# Fitting an antibody Fv to a DinB family protein

The surface covered by this antibody Fv lay on a DinB family protein from a Chloroflexota bacterium. It comprised a helix running into a histidine-bearing loop, a cluster of aspartates just beyond, and neighbouring stretches of helix and loop. All structures and outcomes described here were computational predictions, untested by experiment.

Target sequence: MIADYPDAPPRLAPLLAQWDYMRDQVLERLDGLTDEELLWEPARTVLTVRRQPAGSSRPDTRGLPPTPDAVLPRTLAWSIGHLGAGSLVRADWLVGSHSLDDDDLDWPMTAAEAIPFLRDGLAAWRNGIGTMRDADLDTVGRSAYPHGLDPQLPLLDIVWWVNKELLEHATEIWYVRDLYAVAR

Starting Fv: VH: QVHLVQSGAEVKEPGSSVTVSCKASGGTKGIIIMSWVRQAPGQGLEWMGGIKTKSGKATSAQRFQGRVTFTADESTTTVYMDLSSLRSDDTAVYYCARKAIQILTVSGFLTYPLPESWGQGTLVTVSS VL: EIVMTQSPATLSLSSGERATLSCRASRSVYKYFAWYQQKPGQAPRLLIYDASKRATGFSARFAGSGSGTEFTLTISSLQSEDSAIYYCQQYFDGSQVTFGQGTKVEIK

Predicted structure:
Amino acid sequence: MIADYPDAPPRLAPLLAQWDYMRDQVLERLDGLTDEELLWEPARTVLTVRRQPAGSSRPDTRGLPPTPDAVLPRTLAWSIGHLGAGSLVRADWLVGSHSLDDDDLDWPMTAAEAIPFLRDGLAAWRNGIGTMRDADLDTVGRSAYPHGLDPQLPLLDIVWWVNKELLEHATEIWYVRDLYAVAR
Amino acid sequence: QVHLVQSGAEVKEPGSSVTVSCKASGGTKGIIIMSWVRQAPGQGLEWMGGIKTKSGKATSAQRFQGRVTFTADESTTTVYMDLSSLRSDDTAVYYCARKAIQILTVSGFLTYPLPESWGQGTLVTVSS
Amino acid sequence: EIVMTQSPATLSLSSGERATLSCRASRSVYKYFAWYQQKPGQAPRLLIYDASKRATGFSARFAGSGSGTEFTLTISSLQSEDSAIYYCQQYFDGSQVTFGQGTKVEIK
Repeated sequence: MIADYPDAPPRLAPLLAQWDYMRDQVLERLDGLTDEELLWEPARTVLTVRRQPAGSSRPDTRGLPPTPDAVLPRTLAWSIGHLGAGSLVRADWLVGSHSLDDDDLDWPMTAAEAIPFLRDGLAAWRNGIGTMRDADLDTVGRSAYPHGLDPQLPLLDIVWWVNKELLEHATEIWYVRDLYAVAR
Repeated sequence: QVHLVQSGAEVKEPGSSVTVSCKASGGTKGIIIMSWVRQAPGQGLEWMGGIKTKSGKATSAQRFQGRVTFTADESTTTVYMDLSSLRSDDTAVYYCARKAIQILTVSGFLTYPLPESWGQGTLVTVSS
Repeated sequence: EIVMTQSPATLSLSSGERATLSCRASRSVYKYFAWYQQKPGQAPRLLIYDASKRATGFSARFAGSGSGTEFTLTISSLQSEDSAIYYCQQYFDGSQVTFGQGTKVEIK
């Protein structure tokens, strides 16, 4: 796996290999996804994606008053939207306009929209970091993601964090699909 | 092709407020950011801030915070710049400028910027 | 705030000469850097974006270069229609844009 990246900076190569493996796994495991499964609620109270009165499709938010620290299960729509939107916004801050945030995006509510949304978001990030040289990995200010904590982090740490997000939410997606399969 | 038309010139008293409008024709695709730049007579360009027209999220340059407000009416594709507590050094030509960020979904690419469009400018004169 | 400093303030050259305009940023802005051209009585026009990419409608005589903190605009063969004020701009953080003070280019 790492041997397939002879031209990548040595510090980046294992992170690219991990990303590419997990990307392929999560996309493969979405085969056969239906709209019913995408929006299936694994519990009475969930975080999902909802149509707003003005016509946009937006994720539920968590940990807000009056229910701080609430940890709720997510629908596949939420987890797919989170990964796709997050990856796209971070790619924009790496090589794009530096102007996007996830409030600018409609999160998909159909399988036909969700799968390309995820694939394209993951690809945007991958294509962006794939152009980075070793010296780029030590630069700061390559992210000002909405909560503002990233501006002092080296790019290498940001790539590590973005990999962690993919791993975390990919396993969430797999688990919810498994639950759906046995609950039906 | 996007065309921006601004409201007409204004003469104002010190201490008053002004509203300059900027109406876009065409182009509702992508994420639209409308920026405001002013230019005092014989001076350079000064960025004032901008607004994302769909969300209404606005940012102002620090020197104008507390005095400038940006709003957007998506139904008429018009944005407004309100500048209060006017003084003689606010005499300037005020420009709006439009940037659109288009998300390409065909090949997994993120975006590339659309060409920037500028309004014709609005002269605001603050009499002494 | 990122300060953009242009030099020279005025560049007076004969038609056909090479013009070189410089702009320095107070911190790295990577490639999030633009040049604008403004003629009297007109709105500014985007000339160069992403440090080196030429906007539609400008000839190959205009070239932008640089990255980080040092940027250059070159006009390879100055023509009368190039007489204008040129502004550099950083947009590293799209919510905190700044312009340089301008370089006036004039034909003798």

HC and LC mark the binder's heavy and light chains, each numbered sequentially; residues without a chain label belong to the target. Each variant was built on, and compared with, the best design so far, called the parent.

## The histidine loop and its flanks

The variant with HC A58T/LC Y32W was predicted to bind less avidly than the starting parent. LC Tyr32 had hydrogen-bonded to His98 and the Leu94 backbone, while HC Ala58 had no steady contact. The variant could not be placed reliably on the target, so neither edit could be singled out.

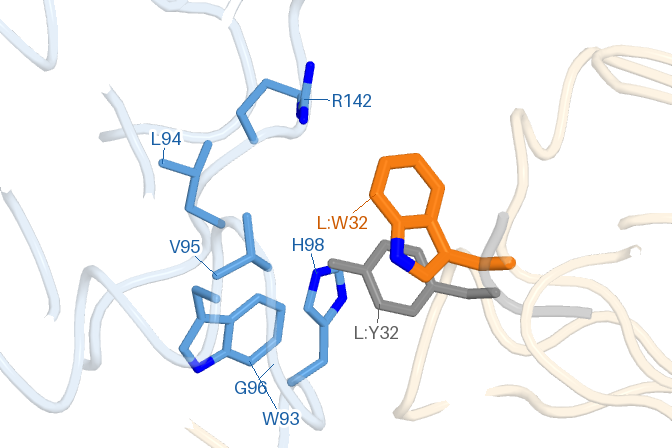
LC Y32W laid onto the parent's pose near Leu94 and His98, with the old side chain gray, the new one orange and target residues blue. These views use one predicted model apiece and draw its polar contacts as dashes; some don't hold up in repeat predictions, and the text doesn't count them.

With HC V106G/LC F92Y/LC G94P, the complex was expected to be more stable, and this variant became the parent. In the third HC loop, Gly106 gained a backbone hydrogen bond to Asp120. In the third LC loop, Tyr92 kept the backbone bond to His98, and Pro94 packed against Trp93 and His98, which glycine had at most grazed. Proline may have both filled space and stiffened the loop, although no edit was isolated.

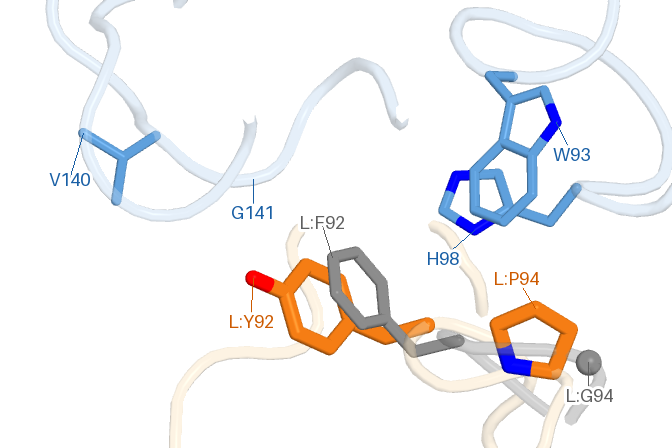
LC F92Y/G94P beside Trp93, His98 and Gly141.

For HC K57E/LC Y30W, predicted binding deteriorated sharply, and no dependable pose emerged. HC Lys57 had formed a salt bridge with Asp103, which glutamate would be expected to repel. LC Tyr30 had lain against Thr139, Val140 and Arg142, where tryptophan may have been too bulky.

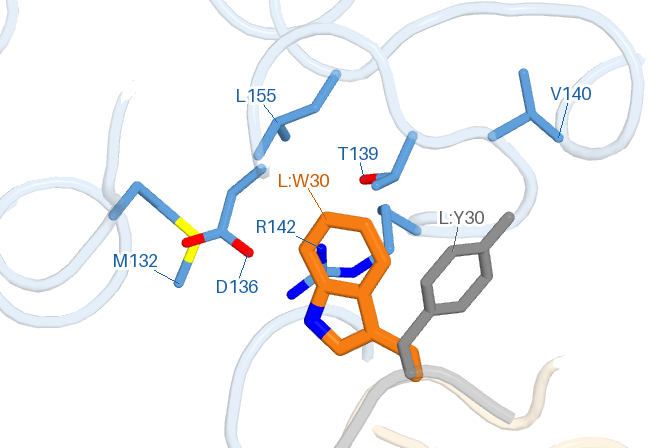
LC Y30W laid onto the parent's pose near Thr139, Val140 and Arg142.

HC S107D/LC Y91F brought a decline in computed affinity. HC Ser107 had made a backbone hydrogen bond to Asn127, whereas aspartate only brushed Arg62 and Arg74 in a shifted pose. LC Phe91 lost tyrosine's faint contact with Gly96 through His98. The salt bridge from HC Lys54 to Asp106 also disappeared, so the disturbance reached beyond the edited sites.

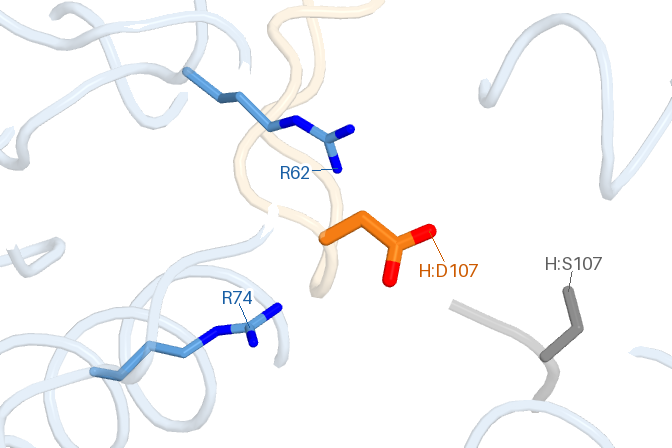
HC S107D near Arg62 and Arg74, with the parent laid onto the variant's pose.

The binder carrying HC P113N/LC Y32W was predicted to bind more avidly and replaced the parent. HC Asn113 gave up proline's packing on Gly96 and Ser97. LC Trp32 traded tyrosine's hydrogen bonds to Trp93, Leu94 and Arg142 for one to the Gly96 backbone, and packed across Leu94, Val95 and His98. Neighbouring LC Lys31 gained a bond to the Val95 backbone. The same tryptophan had appeared in the first, rejected variant, so its effect apparently depended on the accompanying edits.

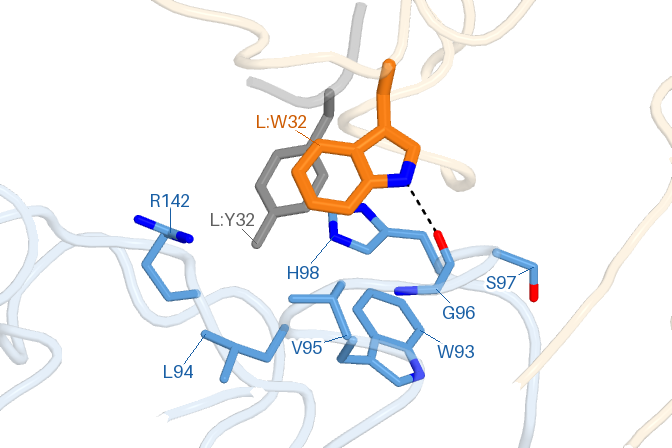
LC Y32W beside Leu94, Val95, Gly96 and His98.

## The Arg142 loop and the aspartate cluster

LC Y30F alone made the modelled complex more stable and was carried forward. Both rings packed on Thr139 and Arg142, so the contacts did not explain the gain. The hydroxyl had no hydrogen bond to the target in this parent, and removing it may have avoided the cost of shielding an unpaired polar group from water.

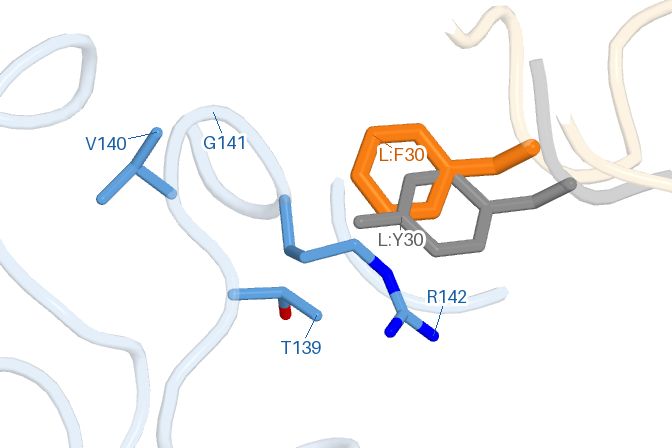
LC Y30F beside Thr139 and Arg142.

With HC S55T, predicted binding held steady, and the parent was retained. In this second HC loop, serine had made no lasting contact, while threonine packed on Asp103. That extra touch seemed to be worth little.

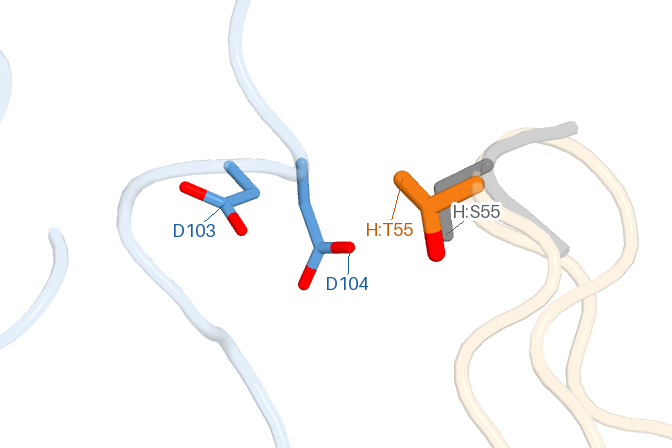
HC S55T beside Asp103 and Asp104.

HC S55T/LC Y91H improved the computed affinity, and both edits entered the parent. HC Thr55 only grazed Asp103 and Asp104, and LC His91, like the tyrosine before it, only grazed His98. The larger change lay elsewhere: HC Phe109 settled against Leu88 and Phe117 and formed a backbone hydrogen bond with Asp120, while HC Ile103 left Leu88 and HC Gly106 left Asp120. Since HC S55T alone had been neutral, LC His91 probably acted indirectly, perhaps together with the threonine, to reseat the third HC loop.

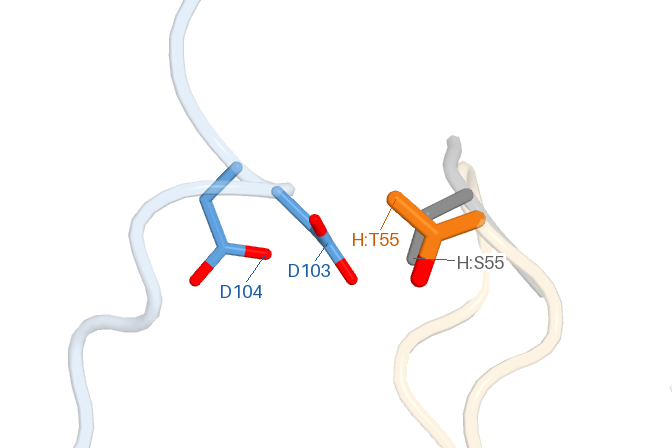
HC S55T near Asp103 and Asp104.

The variant with HC K52R/LC F30E was expected to bind less avidly than the parent. HC Lys52 had bridged both Asp101 and Asp104; arginine kept the Asp104 bridge and a bond to the Ser99 backbone but lost Asp101. LC Glu30 formed a salt bridge with Arg142 in place of the ring's packing. An exposed ion pair competes with water, which may explain why it did not cover the combined losses.

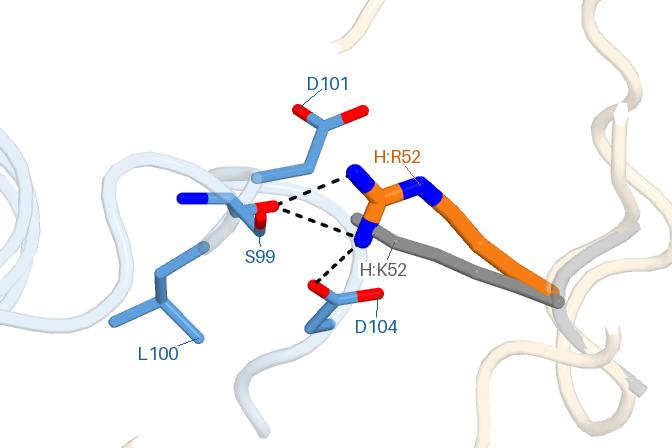
HC K52R among Ser99, Asp101 and Asp104.

## The aromatic contacts and the helical face

With LC R27E/Y92K, the complex was predicted to be much less stable. LC Arg27 had only skimmed Val140 and Gly141, and glutamate made no steady contact. LC Lys92 preserved the backbone bond to His98 but lost tyrosine's packing on His98 and Gly141 and its bond to the Gly141 backbone. HC Phe109 also let go of Phe117. A flexible, charged side chain seemed a poor substitute for a ring spanning two target loops.

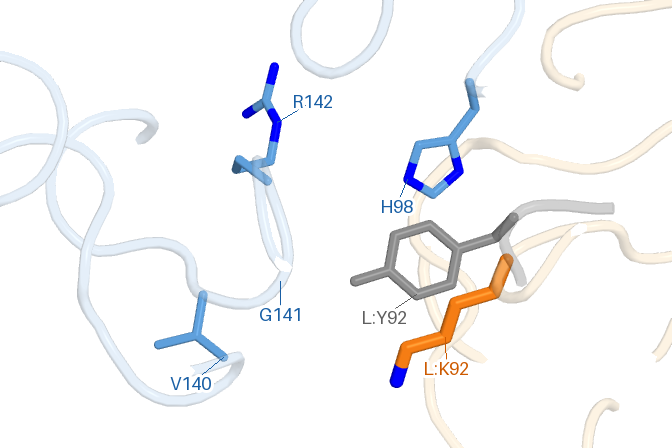
LC Y92K near His98 and Gly141.

For HC F109N/LC P94W, modelled binding deteriorated. HC Asn109 hydrogen-bonded to Asn127, abandoning phenylalanine's seat on Leu88, Phe117, Asp120 and Gly121. LC Trp94 exchanged proline's packing on Trp93 for contact with Ser99 and a backbone bond to His98. HC Thr111 also lost Asp92. The new polar contacts apparently could not replace what was surrendered.

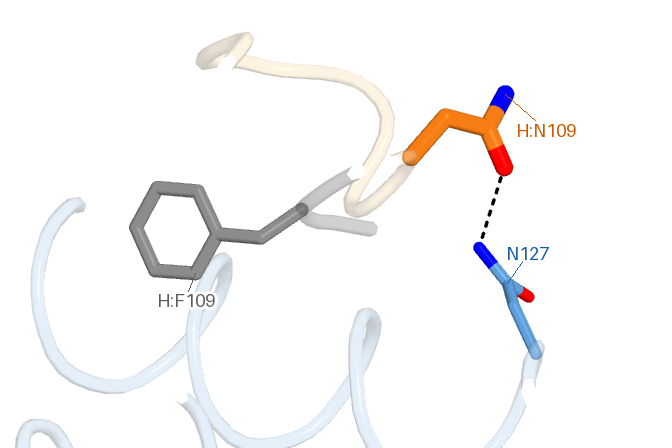
HC F109N near Asn127, with the parent laid onto the variant's pose.

HC T55V/LC F30N/LC Y92T caused a steep decline in predicted affinity. HC Val55 grazed the same aspartates as threonine. LC Asn30, however, scarcely reached Arg142, and LC Thr92 retained only the backbone bond to His98. Removing two rings at once was the likeliest cause, and HC Phe109 also left Leu88 and Phe117.

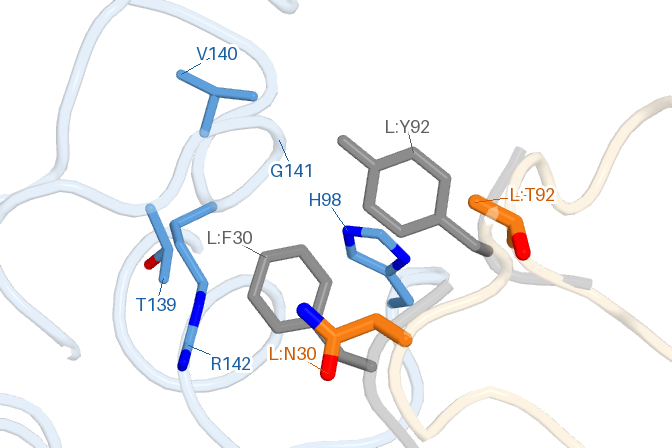
LC F30N/Y92T near His98, Thr139, Gly141 and Arg142.

The binder with HC T111H/LC F30D was predicted to bind far less avidly. HC Thr111 had packed against Asp92 and hydrogen-bonded to it, whereas the larger histidine found no stable partner. LC Asp30 paired with Arg142 but gave up the ring's packing. As with glutamate, a salt bridge here failed to rescue the variant, although neither acid was tried alone.

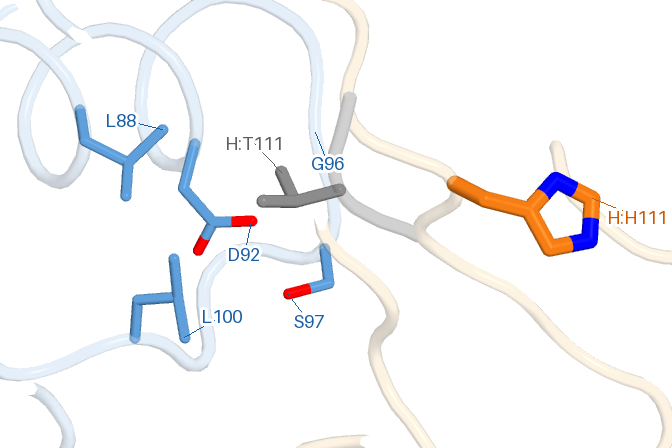
HC T111H near Leu88 and Asp92.

The single reversion LC W32Y left the modelled complex much less stable. Tryptophan had covered Trp93, Leu94, Val95 and His98 and bonded to the Gly96 backbone; tyrosine packed only on His98. HC Phe109 lost its hold on Leu88 and Phe117 as well. In this parent, the broad indole ring appeared to anchor the binder in a pose that also served the heavy chain.

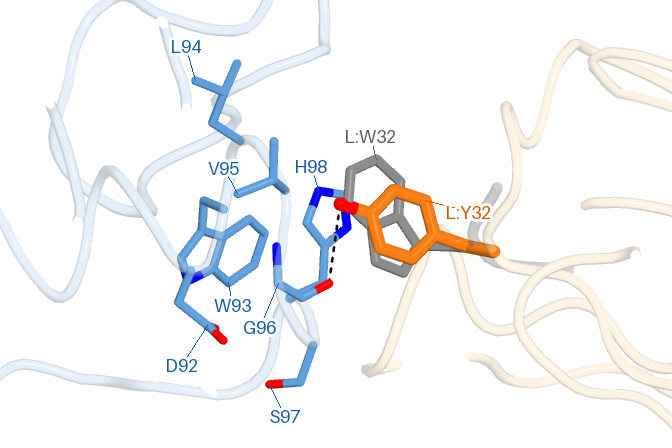
LC W32Y beside Trp93, Leu94, Val95, Gly96 and His98.

With HC T111N/LC F30Y/LC K31V, predicted binding fell sharply. HC Asn111 did not maintain threonine's contact with Asp92, and LC Val31 lost lysine's bond to the Val95 backbone. LC Tyr30 bonded to the Val140 backbone but no longer packed on Arg142. HC Phe109 was again dislodged, and the blame could not be divided among the three edits.

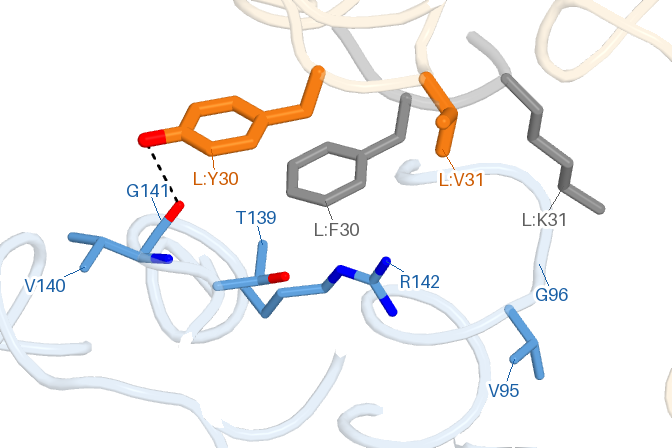
LC F30Y/K31V near Val95, Thr139, Val140 and Arg142.

HC F109Y lowered the computed affinity. Tyrosine held none of phenylalanine's contacts with Leu88, Phe117, Asp120 and Gly121. Because the two differ only by a hydroxyl, the site probably lacked either room or a partner for that polar group.

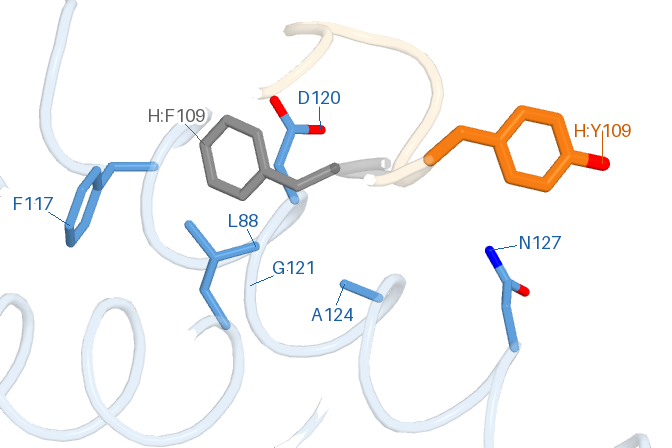
HC F109Y near Leu88, Phe117, Asp120 and Gly121.

## The assembled interface

The best design carried HC S55T/V106G/P113N and LC Y30F/Y32W/Y91H/F92Y/G94P. It was predicted to bind far better than the starting Fv, and its interface was modelled with confidence.

Final Fv: VH: QVHLVQSGAEVKEPGSSVTVSCKASGGTKGIIIMSWVRQAPGQGLEWMGGIKTKTGKATSAQRFQGRVTFTADESTTTVYMDLSSLRSDDTAVYYCARKAIQILTGSGFLTYNLPESWGQGTLVTVSS VL: EIVMTQSPATLSLSSGERATLSCRASRSVFKWFAWYQQKPGQAPRLLIYDASKRATGFSARFAGSGSGTEFTLTISSLQSEDSAIYYCQQHYDPSQVTFGQGTKVEIK

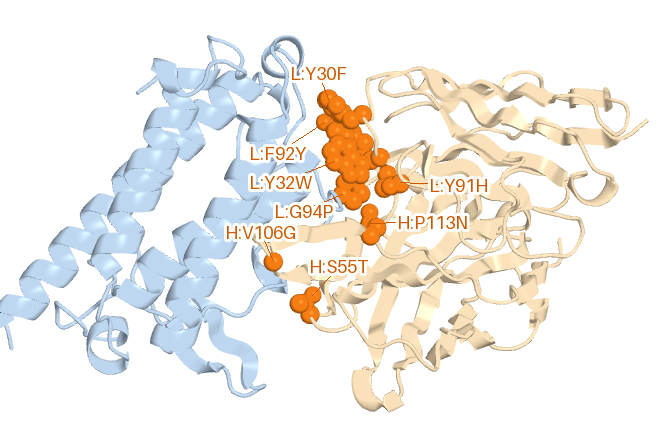
The final complex, with the target pale blue, the binder pale orange and side chains that differ from the start shown as orange spheres.

The predictions favored aromatic packing at several points. The clearest evidence, from single edits, supported tryptophan at LC 32 across Trp93 through His98, phenylalanine at HC 109 against Leu88 and Phe117, and phenylalanine at LC 30 on Thr139 and Arg142. Combined edits also pointed to tyrosine at LC 92, spanning His98 and Gly141, and proline at LC 94 against Trp93. Histidine at LC 91 seemed to help indirectly.

The favored polar contacts, each probed only in combination, came from lysines at HC 52 and HC 57 facing the aspartates, a compact threonine at HC 111 on Asp92, and lysine at LC 31 bonding to the Val95 backbone.

The models argued against adding a hydroxyl to either phenylalanine, shrinking the tryptophan, placing an acid opposite the aspartate cluster, or trading a well-packed ring for a small polar or charged side chain, even when that trade offered a new hydrogen bond or salt bridge.